# A minibinder at the strand edge of a DUF2188 domain

An exposed β-strand offers backbone hydrogen bonds, but a partner must strip water from them while accommodating the side chains on either side. On this target, a DUF2188 domain-containing protein from Alphaproteobacteria, those surroundings mixed acidic groups with aromatic and aliphatic patches.

Target sequence: MPRYSVIITRDVTESTIVQVEADTPEQAETAAFEKMHESSDTEWDLDEGSWNKGDSYVTGVDELP

Starting 81-residue minibinder: SNRFVQIRRQRTPFSPSFRDEVLRVARERLERYLREWVEEARRIARELGARDAYVRGRIEVDDERLERTIGLMFIFEEDDD

Here is the predicted structure of the unmutated complex.
């Protein structure tokens, strides 16, 4: 009897605030993303709002061995 | 100059066969979120007295996961008289 692994996903938004030193908005964005990606201790907060209620949808189906 | 950047993210894991569908959904939803978040950013900028606010969206995808991110950048004028 086949068995399947199913990925069910819903949209959830997390946010963080990053302070950077930059001369332009483009440089600030680049620096903030680099700082966030380099940090293993980034604190993410769950955003609250109606668009965070997340409709669930399937994003994967794989047959198991 | 010191800048404040709020980064918001959503993550979607997927099987390879779902890549095209996940990308399609992600683009549609990001466009909706950007419209809503531009309005929110304008309200926040007004309340904080910011000179400008910028909103940018990104989609990054690899073989197993898609990530949508939006940066909200608020610009303040520092006047030391």
């Amino acid at each position: 009897m086949p068995r399947y692994s199913v990925i069910i996903t819903r949209d959830v938004t997390e946010s963080t605030i990053v302070q950077v030193e930059a001369d332009t908005p483009e440089q600030a964005e680049t620096a903030a993303f680099e700082k966030m990606h380099e940090s293993s201790d980034t604190e993410w907060d769950l955003d609250e709002g109606s668009w965070n209620k997340g409709d669930s949808y399937v994003t994967g189906v794989d047959e198991l061995p | 100059s010191n800048r404040f950047v709020q980064i918001r993210r959503q993550r979607t894991p997927f099987s390879p066969s779902f890549r095209d569908e996940v990308l399609r959904v992600a683009r549609e939803r990001l466009e909706r979120y950007l419209r809503e978040w531009v309005e929110e950013a304008r309200r926040i900028a007004r309340e904080l007295g910011a000179r400008d606010a910028y909103v940018r969206g990104r989609i990054e995808v690899d073989d197993e996961r898609l990530e949508r991110t939006i940066g909200l950048m608020f610009i303040f004028e520092e006047d030391d008289d």

The binder's first strand paired with the target from Glu14 to Ala22. Its other strands faced the target's helix, while a loop and its own helix reached target Trp51 and Thr59. All structures and binding effects here were computed estimates that would need experimental confirmation. Each variant was compared with its parent, the best design at that point.

## The paired strand

The first variant combined R3F and R8F. Binder Arg3 had paired with target Val20, hydrogen-bonded to the backbone of Ala22 and Asp23, and touched Ala28. Binder Arg8 had touched target Thr13 and formed a salt bridge with Asp47. The prediction was that this variant might well bind more tightly than the start, and it became the parent.

Phe3 kept the pairing and lay against target Ala22, Thr24, Pro25 and Ala28, while Phe8 met target Thr13, Ser15 and Trp51. Binder Arg11 also gained a salt bridge with target Glu14. Nonpolar burial probably outweighed the lost polar contacts, though neither edit could be credited alone.

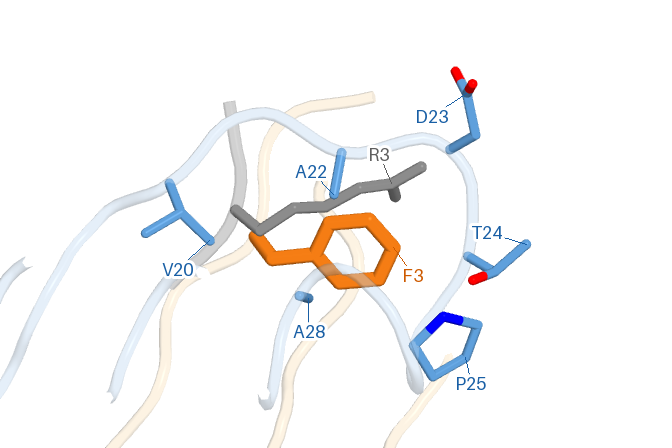
R3F near target Val20, Ala22, Pro25 and Ala28, with the old side chain gray, the new one orange and target residues blue. Here and below, any dashes link polar atoms that lie close in one sampled model; the description keeps to bonds found in a majority of the models.

R9L replaced an arginine that touched target Trp44 and held Glu14 through both backbone pairing and a salt bridge. Placed in the parent, it left predicted binding about where it was and was not kept. Leucine retained the pairing and the tryptophan contact, suggesting that this salt bridge was dispensable.

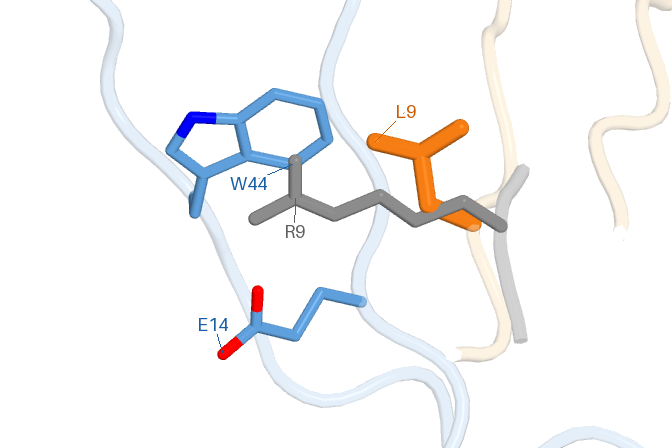
R9L beside target Glu14 and Trp44.

V5S and Q6Y came together. Binder Val5 had paired with target Val18 and touched Ala32, and binder Gln6 had rested on target Ile17. In this model, the edits appeared to leave the binder far worse at binding. No reliable complex emerged for inspection. Serine may have weakened the strand and its nonpolar packing, but tyrosine's bulk could also have contributed.

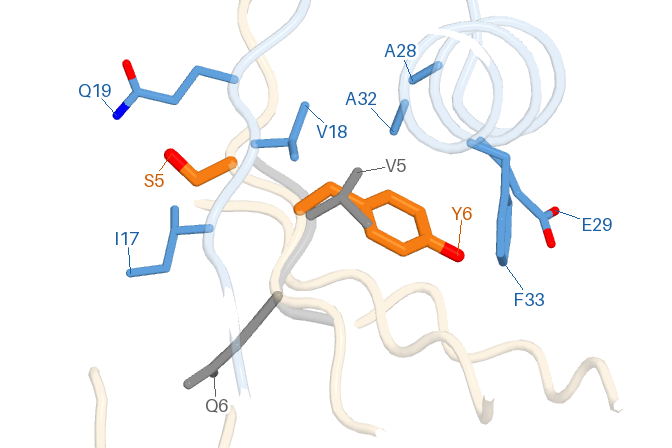
V5S and Q6Y near target Ile17, Val18, Gln19 and Ala32.

## The flanking helix and sheet

F18S removed a ring on the binder's helix that had covered target Val58 through Val61. Between parent and variant, neither was clearly the better predicted binder, so the parent stayed. Serine only grazed that stretch, but new hydrogen bonds, from binder Ser17 to the target's Val61 backbone and from binder Arg29 to target Tyr57, may have compensated.

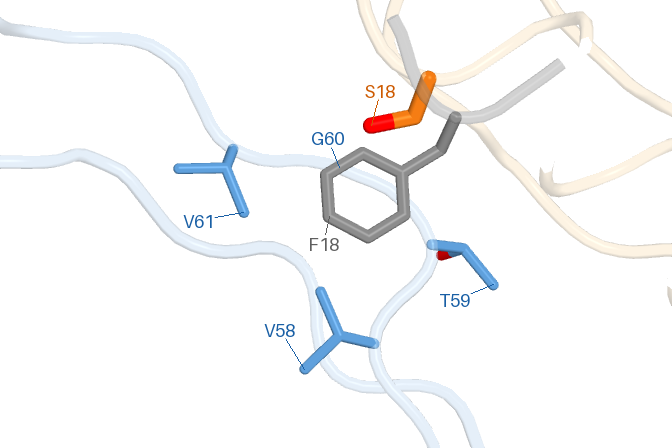
F18S beside target Val58, Thr59, Gly60 and Val61.

I75K changed a third-strand residue that lay against target Pro25 and Glu29. The binder with I75K roughly matched the parent in predicted binding and was set aside. Lysine made no lasting target contact, which suggested that the isoleucine's packing contributed little.

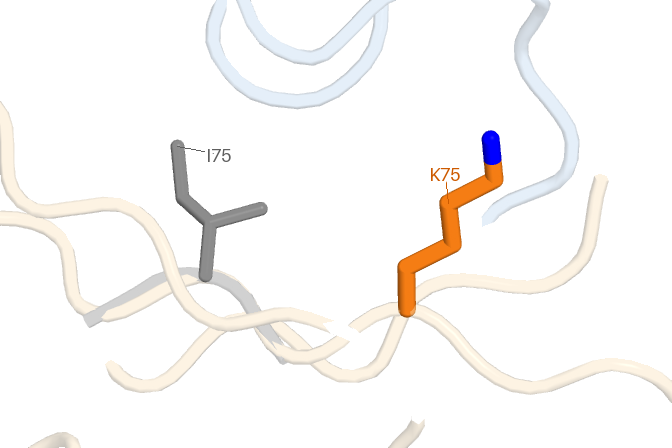
I75K with the old binder laid onto the new pose and no target residue close enough to draw.

W37K, in the binder's helix, replaced a tryptophan that touched target Trp51. Taken alone, this edit was predicted to tighten binding, and it was carried forward. Lys37 still touched target Trp51, now joined by binder Tyr33. Farther away, binder Arg58 gained a salt bridge with target Glu29, and binder Glu60 met target Phe33. The slimmer side chain may have let the interface settle, and its positive charge may have suited the acidic target.

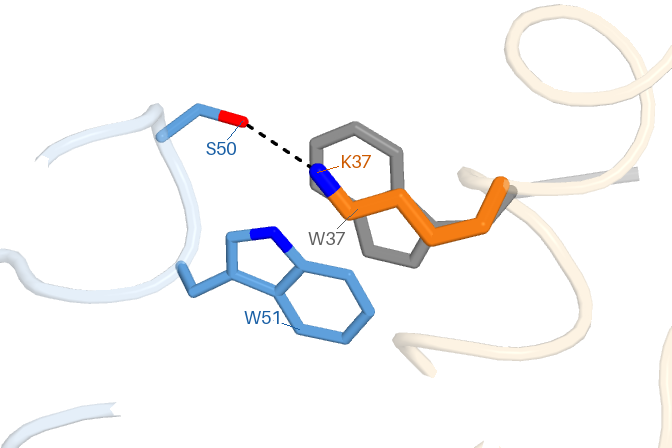
W37K beside target Ser50 and Trp51.

Y54G removed a second-strand side chain that rested on target Pro25. In the parent, it left computed binding essentially unchanged and was not adopted. Glycine had no stable target contact, but binder Ala53 now reached the proline, perhaps standing in for the ring.

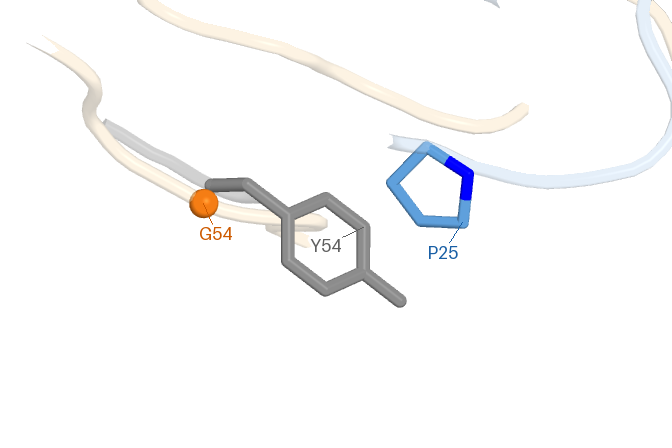
Y54G beside target Pro25.

## The first strand and its neighbors

F3I was paired with V22F. Binder Phe3 had covered the target patch from Ala22 to Ala28, and Val22, in the binder's helix, had touched target Thr59. The modelled binder appeared worse at binding than its parent. Ile3 kept the backbone pairing but lost target Thr24 and Pro25, while Phe22 reached target Tyr57 as well as Thr59. Binder Thr12 no longer lay against target Thr59. Either reduced coverage at position 3 or crowding at position 22 could have been responsible.

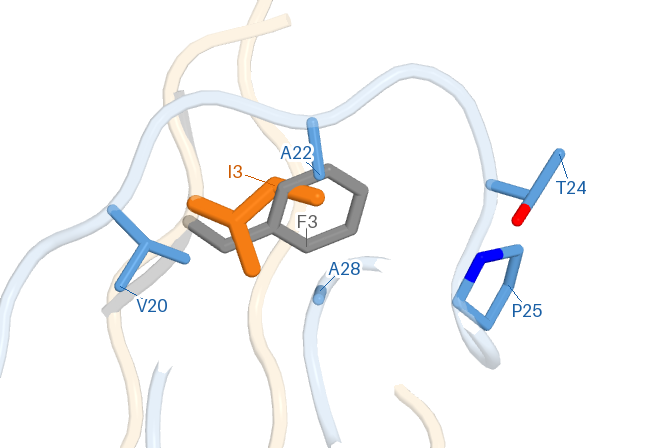
F3I near target Val20, Ala22, Thr24, Pro25 and Ala28.

T12F and E60Q followed. Binder Thr12 had touched target Thr9 and Thr59 and hydrogen-bonded to Asp11, while Glu60, on the binder's second strand, had touched target Phe33. Of the two designs, the better predicted binder was the parent. Phe12 kept the threonine contacts without the hydrogen bond, and Gln60 made no persistent target contact. Either loss may have mattered.

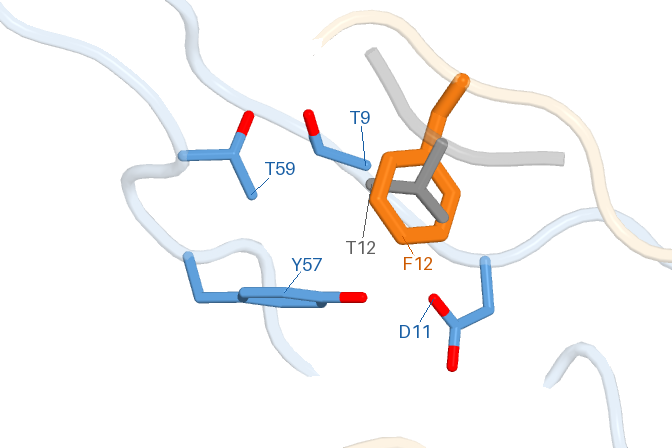
T12F among target Thr9, Asp11, Tyr57 and Thr59.

N2E altered an asparagine that lay against target Gln19 and hydrogen-bonded to it. The variant was computed to bind about as well as the parent, which was retained. Glu2 kept the hydrogen bond but sat near target Glu21, where the like charges apparently cost little.

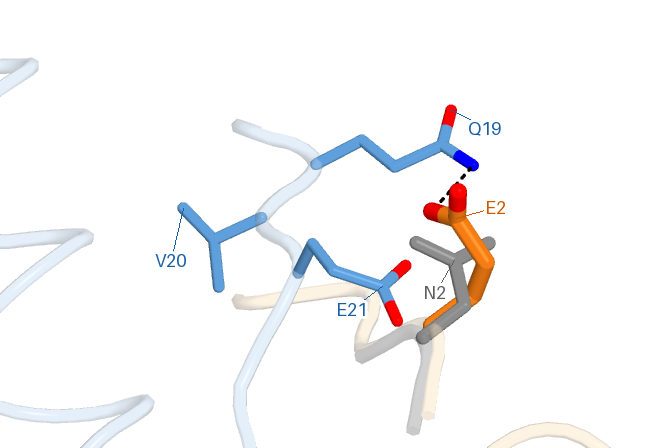
N2E near target Gln19, Val20 and Glu21.

## Across the binder's sheet

F4I and F74Q replaced rings on the first and third strands. Binder Phe4 had touched target Gln19, whereas binder Phe74 had no consistent target contact. Taken together, the edits were predicted to make binding far weaker, and the binder could not be placed with confidence. One or both rings may have supported its own fold.

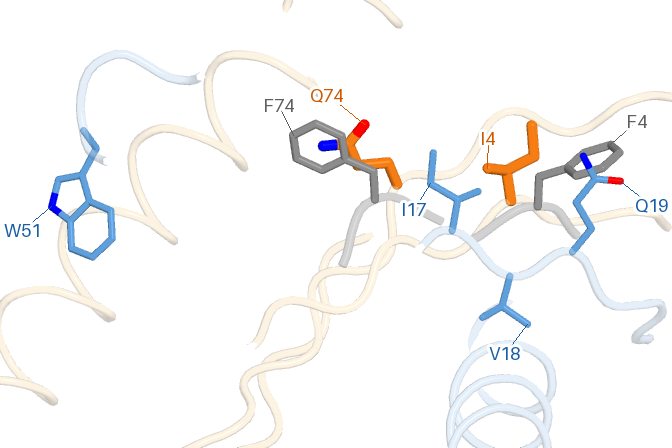
F4I and F74Q with target Ile17, Val18, Gln19 and Trp51.

L72E changed a third-strand leucine that touched target Trp51. Placed in the parent, it shifted predicted binding sharply for the worse. With no dependable pose, the reason remained an inference: a carboxylate was probably costly to bury where leucine had met the aromatic ring.

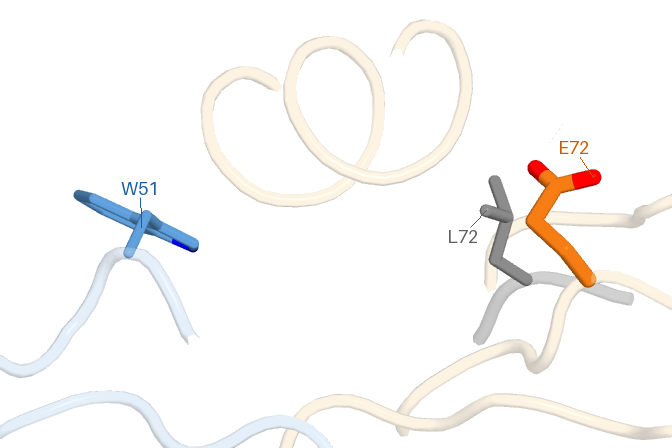
L72E beside target Trp51.

I7V came with I75E. Binder Ile7 had paired with target Thr16 and packed against it, Met36 and Trp44, while binder Ile75 had touched target Glu29. In this model, the edits left the binder far worse at binding. Val7 kept the pairing and touched target Phe33 and Trp44, but lost Met36. Glu75 only brushed target Pro25.

Lysine had been tolerated at position 75, so losing that isoleucine seemed an insufficient explanation. Poorer filling at position 7, a negative charge near the target's acidic helix, or both were plausible causes.

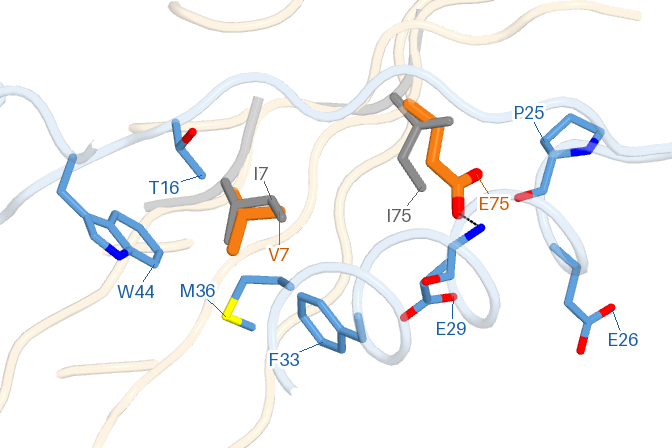
I7V and I75E with target Thr16, Pro25, Glu29, Phe33, Met36 and Trp44.

G71F put a ring on the third strand where glycine had made no sustained target contact. Of the two designs, the better predicted binder was the variant, which became the parent. Phe71 packed against target Phe33 and Met36, and binder Glu60 gained a hydrogen bond to target His37. The ring probably filled unused space against the nonpolar face of the target's helix.

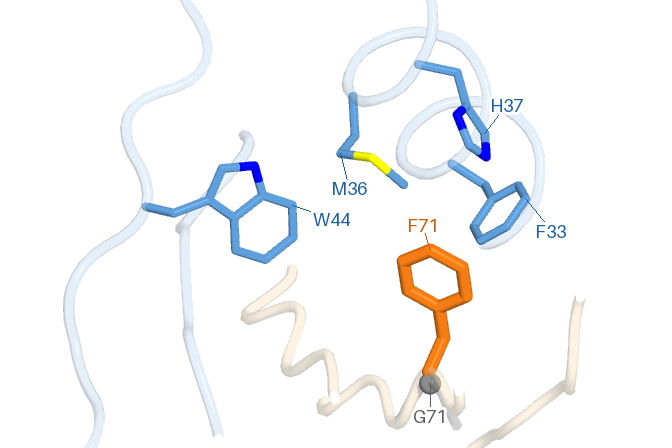
G71F near target Phe33, Met36, His37 and Trp44.

## The strand end and loop

P13L replaced the proline ending the binder's first strand, whose backbone hydrogen-bonded to target Thr59. The binder with P13L was predicted to underperform the parent. That bond survived, but binder Thr12 and Arg68 lost their polar links to target Asp11, and binder Arg56 lost its salt bridge with target Glu29. Proline's rigidity may have helped position the binder for these contacts.

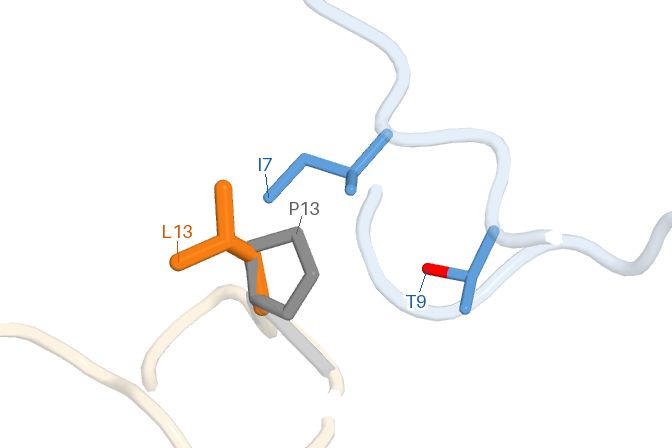
P13L near target Ile7 and Thr9.

F14Y added a hydroxyl to a loop residue that rested on target Thr59. On its own, this variant was expected to bind about as tightly as the parent, and it was not kept. Tyrosine only skimmed target Ile7 and Thr59, suggesting that close packing here mattered little.

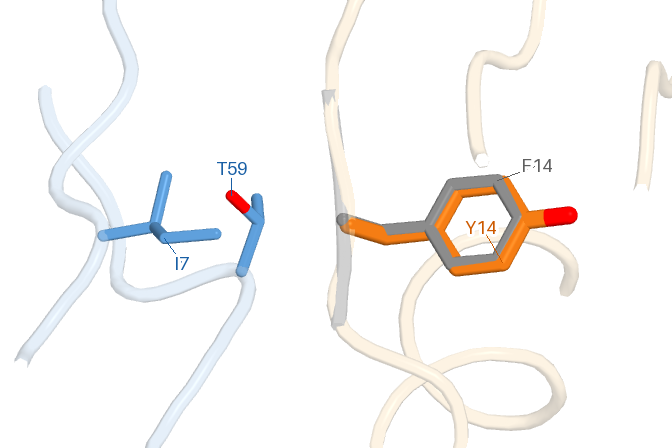
F14Y beside target Ile7 and Thr59.

## The whole interface

The best design carried R3F, R8F, W37K and G71F. It was predicted to bind far better than the start, with a confidently modelled interface.

Final sequence: SNFFVQIFRQRTPFSPSFRDEVLRVARERLERYLREKVEEARRIARELGARDAYVRGRIEVDDERLERTIFLMFIFEEDDD

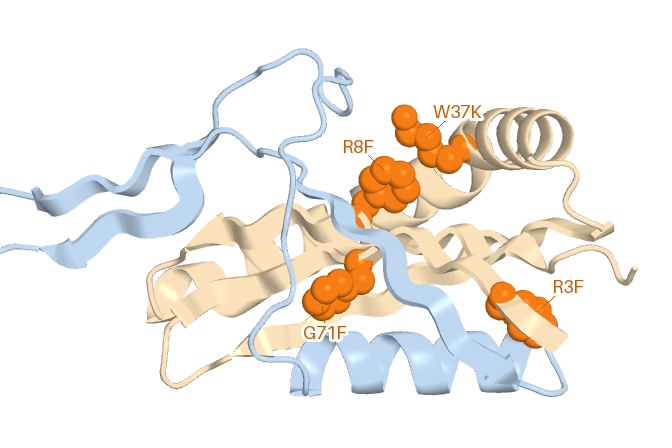
The final complex, with the target pale blue, the binder pale orange and side chains that differ from the start as orange spheres.

The predictions favored a binder with a continuous paired strand and nonpolar packing on both sides. In the binder, that meant Phe71 against the target's helix, Leu72 against target Trp51, phenylalanines at positions 3 and 8 (introduced together), lysine over tryptophan at 37, and proline at 13. Combined edits suggested, less directly, keeping Phe4, Val5, Ile7 and Phe74 for packing and Thr12 for hydrogen bonding. Binder positions 2, 9, 14, 18 and 54 tolerated the substitutions tried, as 75 did lysine.

The predictions argued against glutamate at 72, leucine at 13 and, more tentatively, an acid at 75 or smaller nonpolar side chains in the middle of the paired strand.